Engineer: The target is a SnoaL-like domain-containing protein from Gammaproteobacteria, possibly just one domain of it, and the binder is a nanobody.

Target sequence: MHQLEPAIAQFIQAHNRHDTATLVSFFDPEAVVLAQGQIWVGHAAIWCWQQQQPVNHRLEITAVRRHFGEFYLQTRWHSAANDADDCQYVFALQDGKISRLIVQTKSQTR

Starting nanobody: QVQLVESGGGLVQAGGSLRLSCAASGRTDSISQMGWFRQAPGKERDIVAAISGSTGVTYYADSVKGRFTISRDNAKNTVYLQMNSLKPEDTAVYYCNAVYYDDDLGYYQQSWGQGTQVTVSS

Modelled complex:
């Protein structure tokens, strides 16, 4: 359904299988992740960021938009506990690798 | 679903080498990643090295790059950690970890081994 740049599609797949070694390889060595009010810079920090994500969650893409060369993904988390949390992932790519990822969590109501 | 047994730990002098082994059993065809973590007294369990079951891509903590090598023997469902140029700060309990898909739950899960002690004396 959604047409994604290869690095973004591969990131989602690696994230969902909790394959952190492969996930980190899709980022530039100096890439940054901004999430949860924190900044993770470089592969070591991004490894730690991914390791904090629960293995029992699966990320689903619900919408994709492009704006000023960046990719805006609306996502939904699925878990065994049936928690639902909508989140926006904003990717910037450089030479086919992720140079910056912003994760913005939206408020949820049960 | 997946059981892990580590071996190869022991006491070694600084500058020496050890090879750790982790044999996986059970539903090993569902393993997405295997890795080695270590925990020194009073510290948290930290990543040492990992290898993807899907792509073979490896990852190393900065403190072990150039000294440690992770490898996988798919035929034996075993991962190895070759540790060279060992230092006293490498002293820790080393744990094998596997991330695998649990068909019954429909989600990924982790398994940990019991740990193997590595002690590097100066």
């Amino acid at each position: 359904m959604h047409q994604l740049e290869p690095a973004i599609a591969q990131f989602i797949q690696a994230h969902n299988r909790h394959d952190t070694a492969t996930l980190v390889s899709f980022f530039d060595p100096e890439a940054v992740v901004l999430a949860q009010g924190q900044i993770w810079v470089g592969h070591a920090a991004i490894w730690c960021w991914q390791q904090q994500q629960p293995v029992n969650h699966r990320l689903e893409i619900t919408a994709v938009r492009r704006h000023f060369g960046e990719f805006y993904l609306q996502t939904r988390w699925h878990s065994a506990a049936n928690d639902a949390d909508d989140c926006q992932y904003v990717f910037a790519l450089q030479d086919g690798k992720i140079s910056r990822l912003i994760v913005q969590t939206k408020s949820q109501t049960r | 679903q997946v059981q892990l047994v580590e071996s190869g730990g022991g006491l070694v002098q600084a500058g020496g080498s050890l090879r750790l082994s982790c044999a996986a059993s059970g539903r090993t065809d569902s393993i997405s990643q295997m890795g080695w973590f270590r925990q020194a007294p009073g510290k948290e369990r930290d990543i040492v090295a990992a290898i993807s079951g899907s792509t073979g891509v490896t990852y190393y903590a900065d403190s072990v790059k150039g000294r440690f090598t992770i490898s996988r023997d798919n035929a034996k469902n075993t991962v190895y950690l070759q540790m060279n140029s060992l230092k006293p700060e490498d002293t820790a309990v080393y744990y094998c970890n596997a991330v695998y898909y649990d068909d019954d739950l429909g989600y990924y899960q982790q398994s940990w081994g019991q740990g193997t002690q590595v002690t590097v004396s100066s």

Where is the site?

Analyst: It spans the target's helix and loop residues from Asn16 to Ser25, a helical face bearing Trp47 and Gln51, and a patch of strands and loops at Val55 to Arg58 and His78 to Ala80. Every structure and effect here is a prediction, with no binding measurements behind it. Numbering runs sequentially along each chain and follows no antibody scheme.

Engineer: With the starting design as the reference, what does Val99 to Ile in the binder's CDR3 do?

Analyst: The predicted effect is neutral, so the reference stays. Valine only grazes target Arg17 and His18, while isoleucine rests against His18. That extra nonpolar contact apparently adds little.

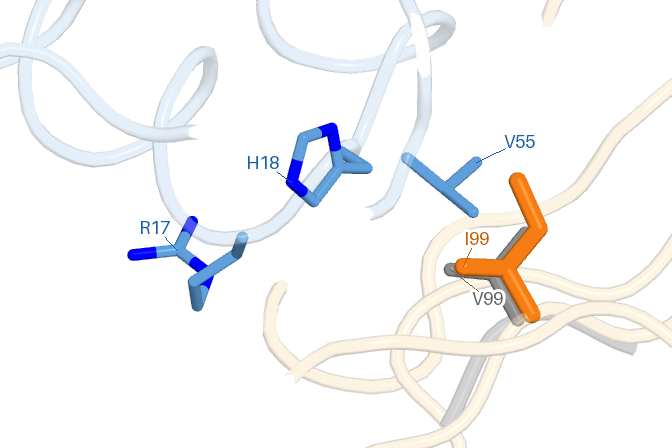
Val99 to Ile near target Arg17, His18 and Val55, with the old side chain gray, the new one orange and target residues blue. The close-ups each come from a single predicted structure, whose polar contacts are dashed; the discussion ignores those that don't recur across predictions.

Engineer: And Thr55 to Gly, in CDR2?

Analyst: The predicted effect is strongly negative. Threonine both hydrogen-bonds to target Thr22 and packs against it, and the glycine variant has no reliable placement. Losing the side chain probably removes an anchor and may loosen the loop.

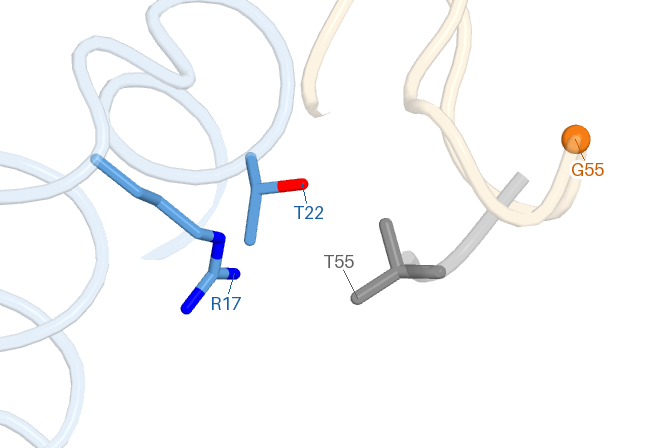
Thr55 to Gly, overlaid on the reference pose, with target Arg17 and Thr22.

Engineer: What about Gln33 to Ser in CDR1, with Tyr107 to Ile in CDR3?

Analyst: Strongly negative in the prediction, with no dependable pose. Gln33 hydrogen-bonds to the backbone of target Thr20 and Ala21. Tyr107 lies against target Asn56, Ser79 and Ala80 and bonds to the Ser79 backbone. The smaller replacements may fall short of both patches, but their effects cannot be separated.

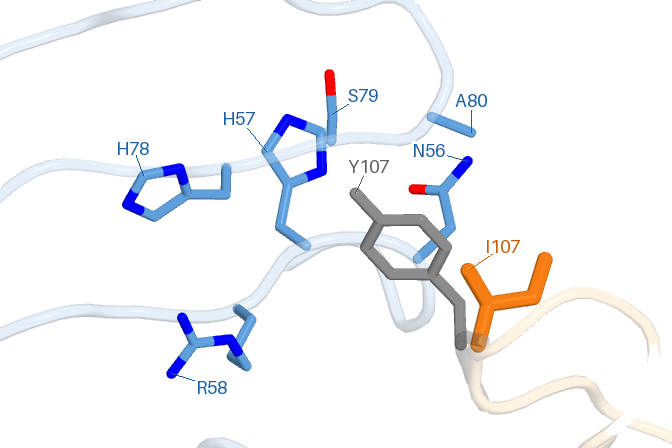
Tyr107 to Ile, overlaid on the reference pose, with target Asn56 to Arg58 and His78 to Ala80.

Engineer: How does Val99 to Asn fare?

Analyst: Its predicted effect is positive, and this variant becomes the reference. Where valine hardly reaches the target, asparagine packs against His18 and hydrogen-bonds to its backbone. Since isoleucine adds packing without benefit, the amide's bond is the likely advantage. Elsewhere, binder Gln33, Phe37 and Tyr107 gain packing against target Thr20, Gln51 and His57, respectively.

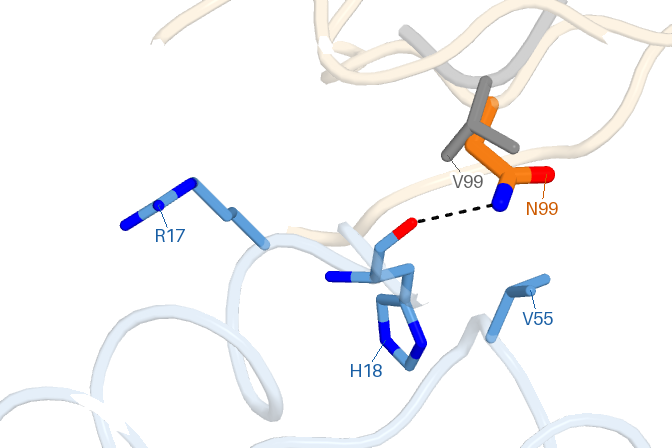
Val99 to Asn, with target Arg17, His18 and Val55.

Engineer: What does Gln109 to Asn do, in CDR3?

Analyst: The predicted effect is positive, so the reference now carries Asn99 and Asn109. Both the longer and the shorter amide merely brush target Val55, and binder Tyr108 loses its packing there. The contacts do not explain the gain.

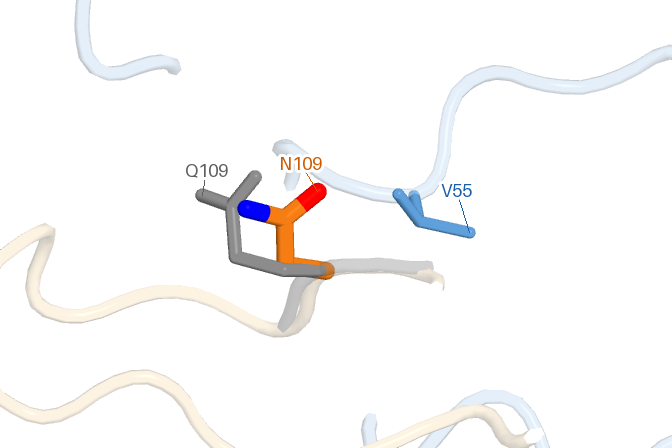
Gln109 to Asn beside target Val55.

Engineer: And Tyr108 to Thr with Asn109 to Lys, in the same loop?

Analyst: Together they have a negative predicted effect. Tyr108 covers target Asn16, Arg17 and His18. Threonine keeps the latter two, bonds to the Asn16 backbone and makes a main-chain hydrogen bond with Val55. Lys109 finds no stable partner, and binder Ser54 loses its bond to target Arg17. The new bonds seem not to repay the losses, though either edit could be responsible.

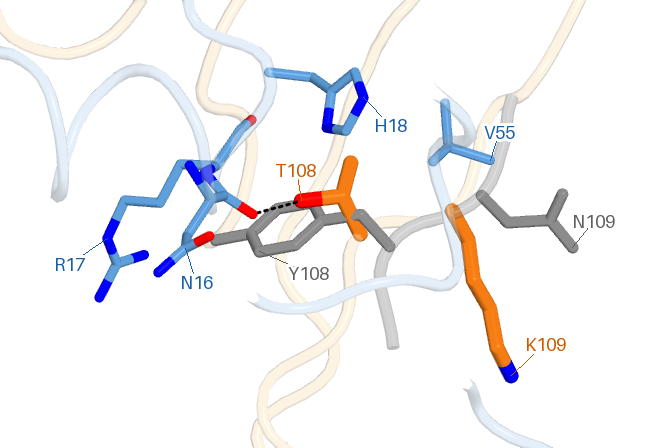
Tyr108 to Thr and Asn109 to Lys, with target Asn16, Arg17, His18 and Val55.

Engineer: What happens with Gln33 to Tyr plus Tyr59 to Ile, the latter in CDR2?

Analyst: The predicted effect is large and negative. In the reference, Gln33 bonds to the target backbone and Tyr59 leans on target Ala21, Val24 and Trp47. The variant cannot be placed with confidence. A ring might crowd position 33, or isoleucine might cover too little at 59.

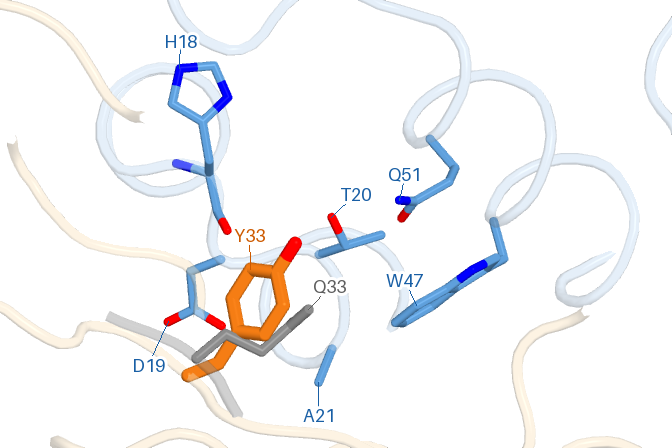
Gln33 to Tyr, overlaid on the reference pose, with target His18 to Ala21, Trp47 and Gln51.

Engineer: How about Tyr108 to Gln?

Analyst: That has a negative predicted effect. Glutamine still meets target Arg17 and His18 and trades Asn16 for Val55. A flexible amide is probably a poorer partner than a broad ring for those flat arginine and histidine groups.

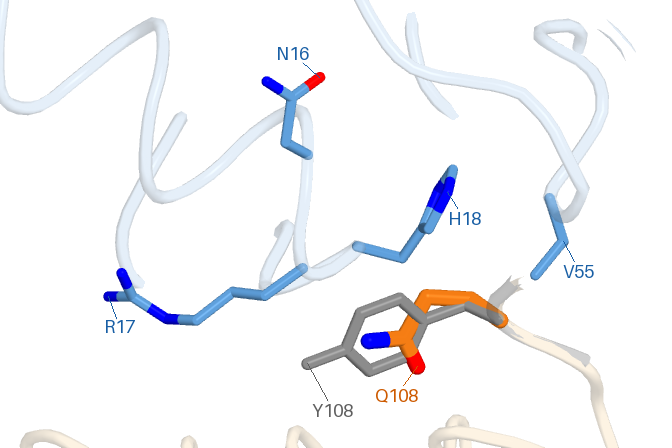
Tyr108 to Gln, with target Asn16, Arg17, His18 and Val55.

Engineer: And Ser32 to Lys in CDR1, with Tyr59 to Leu?

Analyst: The prediction is strongly negative, and no trustworthy pose emerges. Ser32 sits against target Arg17 and bonds to its backbone, so lysine could bring both crowding and charge repulsion. Leucine, meanwhile, removes the ring beside target Trp47. Either could account for the result.

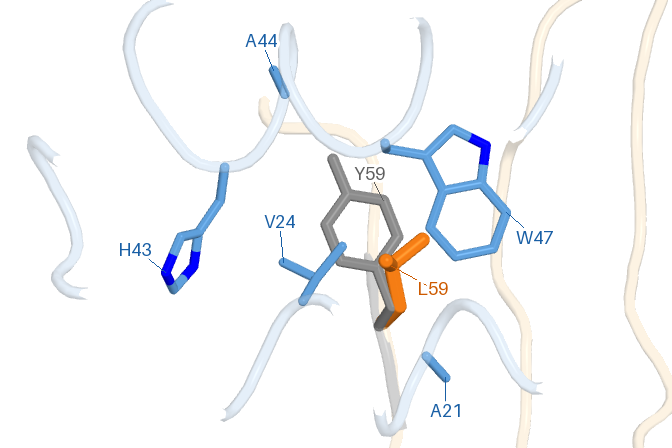
Tyr59 to Leu, overlaid on the reference pose, with target Ala21, Val24, His43, Ala44 and Trp47.

Engineer: What of Val57 to Arg in CDR2, with Tyr107 to Val?

Analyst: A large negative effect is predicted. Arginine keeps valine's contact with target Thr22 and adds Ser25. At 107, tyrosine spans target Asn56, His57, His78, Ser79 and Ala80, whereas valine reaches only Asn56 and Ala80 and loses the backbone bond. That shrunken footprint is a plausible cause, but arginine may contribute.

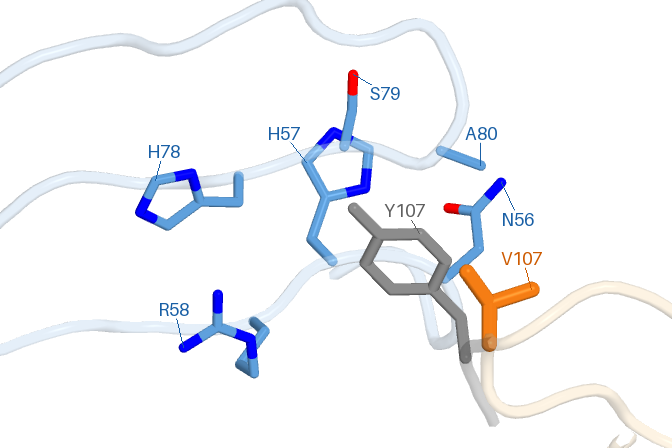
Tyr107 to Val, with target Asn56 to Arg58 and His78 to Ala80.

Engineer: What does Tyr108 to Asp do?

Analyst: Its predicted effect is strongly negative. Aspartate only skims the target and makes no salt bridge with Arg17, which the ring used to touch. Binder Tyr107 also loses target His57 and its Ser79 bond, and binder Phe37 leaves Gln51. A short, charged group seems unable to replace the ring's packing or support its neighbour.

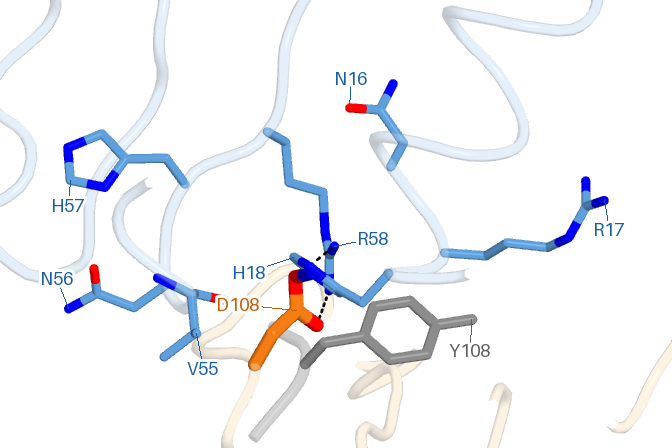
Tyr108 to Asp, with target Asn16 to His18 and Val55 to Arg58.

Engineer: And Ala50 to Thr, in CDR2?

Analyst: The predicted effect is negative. Threonine keeps alanine's packing against target Trp47 and adds a hydrogen bond to it, but the surroundings rearrange. Binder Gln33 gains bonds to target Thr20 and Gln51 while losing the Ala21 backbone, and binder Phe37 and Ser54 lose Gln51 and Arg17, respectively. The added bulk may nudge the binder out of a better fit.

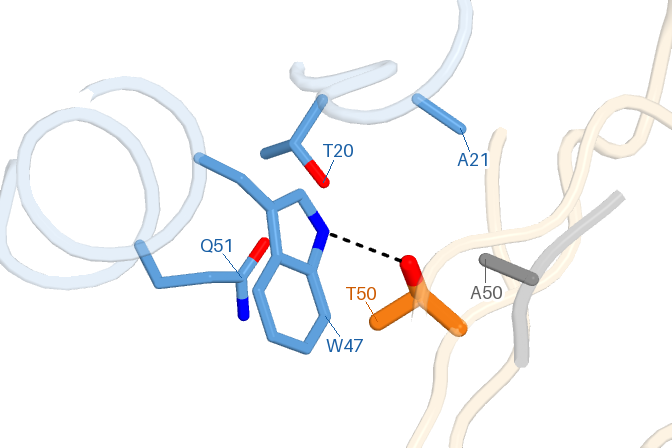
Ala50 to Thr, with target Thr20, Ala21, Trp47 and Gln51.

Engineer: How do Asn99 to Met and Asn109 to Tyr fare together?

Analyst: Their predicted effect is strongly negative. Methionine touches target His18 and Val55 but lacks asparagine's bond to the His18 backbone, and Tyr109 makes no lasting contact. Binder Gln33 and Phe37 lose packing too. This fits a preference for the amide at 99, although the variant replaces two beneficial residues at once.

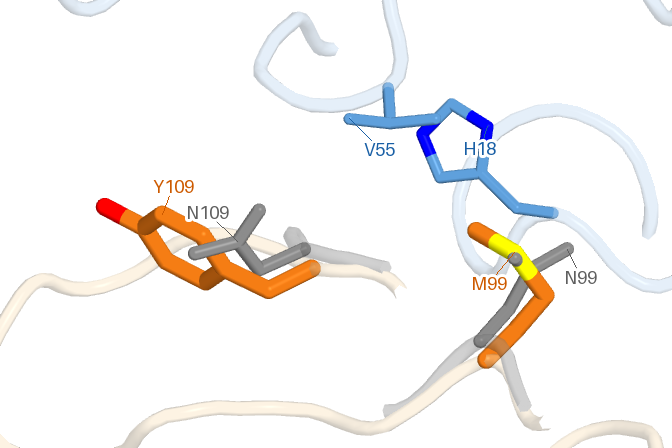
Asn99 to Met and Asn109 to Tyr, with target His18 and Val55.

Engineer: What about Gln33 to Thr with Val57 to Arg?

Analyst: The effect is predicted to be strongly negative, leaving the binder's placement uncertain. Threonine may be too short for glutamine's bonds to the target Thr20 and Ala21 backbone, while arginine replaces a compact contact on Thr22 with a long, charged chain. Neither edit is seen alone.

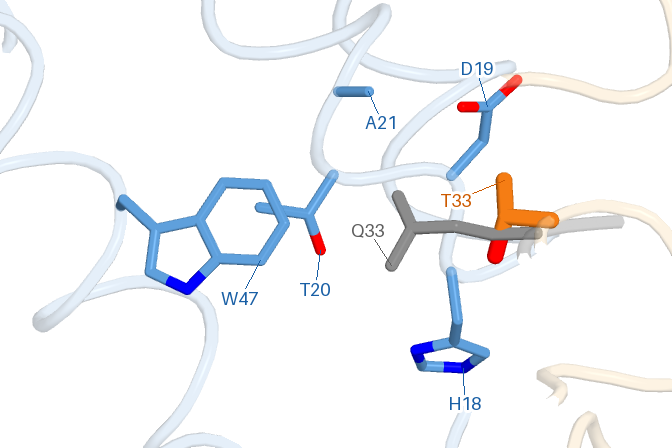
Gln33 to Thr, overlaid on the reference pose, with target His18 to Ala21 and Trp47.

Engineer: And Tyr59 to Phe?

Analyst: Essentially no change is predicted, and the reference keeps tyrosine. Phenylalanine retains target Ala21 and Trp47 and exchanges Val24 for Ala44, while binder Leu105 picks up target Ala80. The hydroxyl therefore looks dispensable.

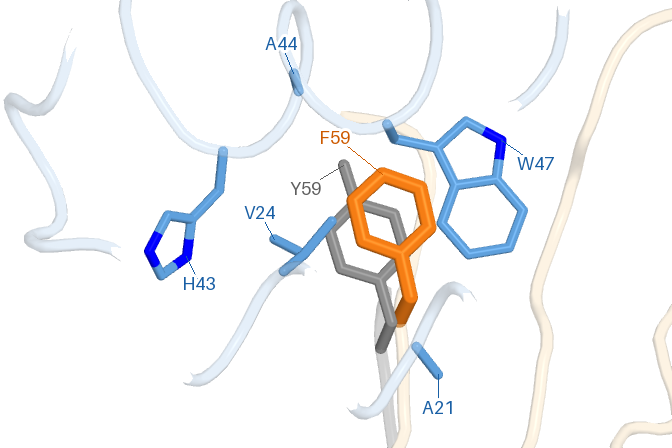
Tyr59 to Phe, with target Ala21, Val24, His43, Ala44 and Trp47.

Engineer: What happens with Thr55 to Gln?

Analyst: The predicted effect is strongly negative, with no convincing pose. Glutamine can hydrogen-bond, but probably not with threonine's close fit against target Thr22. Taken with glycine, this suggests that size and shape both matter here.

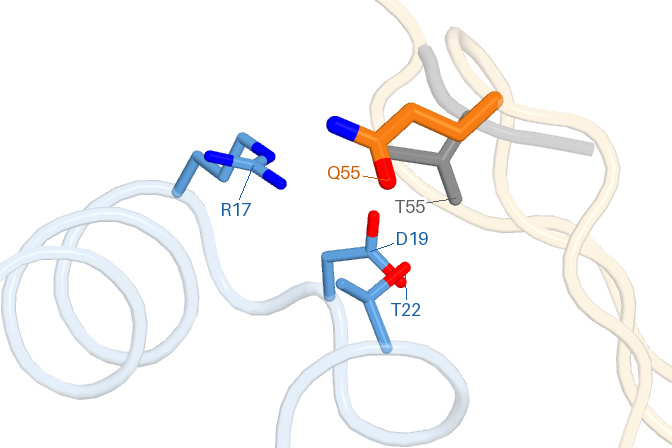
Thr55 to Gln, with target Arg17, Asp19 and Thr22.

Engineer: How about Thr58 to Tyr, in CDR2?

Analyst: A strongly negative effect is predicted, and the pose is unresolved. Thr58 scarcely meets target Ala21, so its contacts do not explain this. A bulky ring might disturb the adjacent binder residues Val57 and Tyr59.

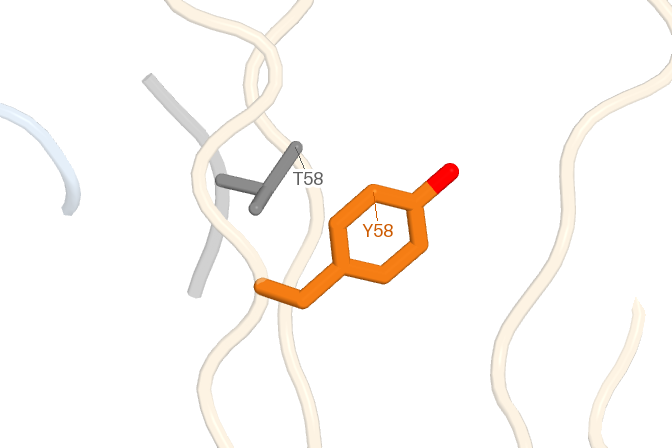
Thr58 to Tyr, with no target residue near enough to be drawn.

Engineer: And Ser54 to Thr in CDR2, with Tyr107 to Trp?

Analyst: The predicted effect is positive, and both edits enter the reference. Serine bonds to target Arg17 and Asp19, while threonine keeps the Arg17 bond, adds packing there and gives up Asp19. Tryptophan covers the same target residues as tyrosine, without the Ser79 backbone bond. Binder Tyr108 trades target Asn16 for Val55, and Gln33 loses its packing against Thr20. The added methyl and larger ring may outweigh the lost bonds, but neither edit can be credited alone.

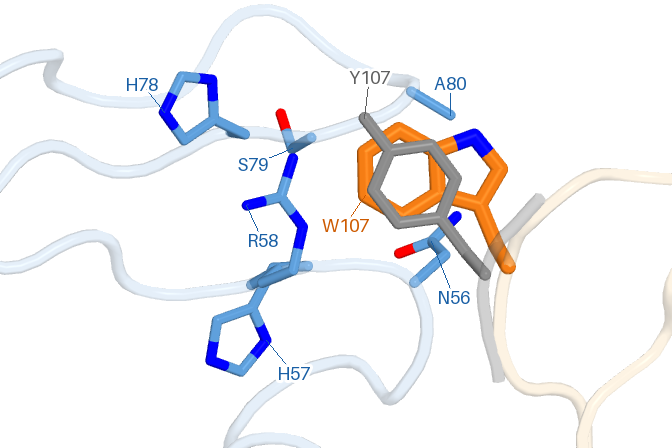
Tyr107 to Trp, with target Asn56 to Arg58 and His78 to Ala80.

Engineer: Which design comes out best overall?

Analyst: This reference, carrying Ser54 to Thr, Val99 to Asn, Tyr107 to Trp and Gln109 to Asn. The predicted effect relative to the start is strongly positive, and the interface is modelled with confidence.

Final nanobody: QVQLVESGGGLVQAGGSLRLSCAASGRTDSISQMGWFRQAPGKERDIVAAISGTTGVTYYADSVKGRFTISRDNAKNTVYLQMNSLKPEDTAVYYCNANYYDDDLGWYNQSWGQGTQVTVSS

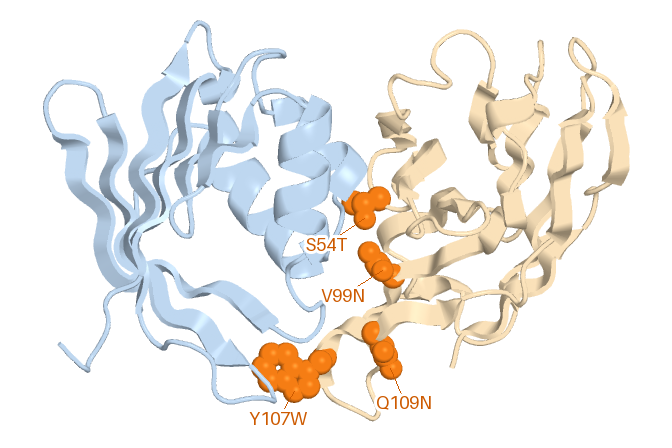
The final complex, with the target pale blue, the binder pale orange and side chains that differ from the start as orange spheres.

Engineer: So what does this target want from a binder?

Analyst: Along target Arg17 to Thr22, the predictions favor neutral polar side chains of suitable reach. The clearest cases are binder Thr55 against Thr22 and Asn99 against the His18 backbone. Binder Ser32, Gln33, Ser52 and Thr54 complete that network, though their individual worth is less certain.

Around it, they favor aromatic rings: binder Tyr108 over target Arg17 and His18, tyrosine or phenylalanine at 59 beside target Trp47, and a large ring at 107 across target Asn56, His57 and His78 to Ala80. They also favor keeping binder Ala50 small and, for no evident contact reason, asparagine at 109.

They disfavor glycine or glutamine at 55, tyrosine at 58, and glutamine or especially aspartate at 108. Replacing Gln33, or putting aliphatic residues at 59 or 107, also fares badly, though those edits appear only in pairs. An extra hydrogen bond seems worthwhile only when the surrounding fit survives.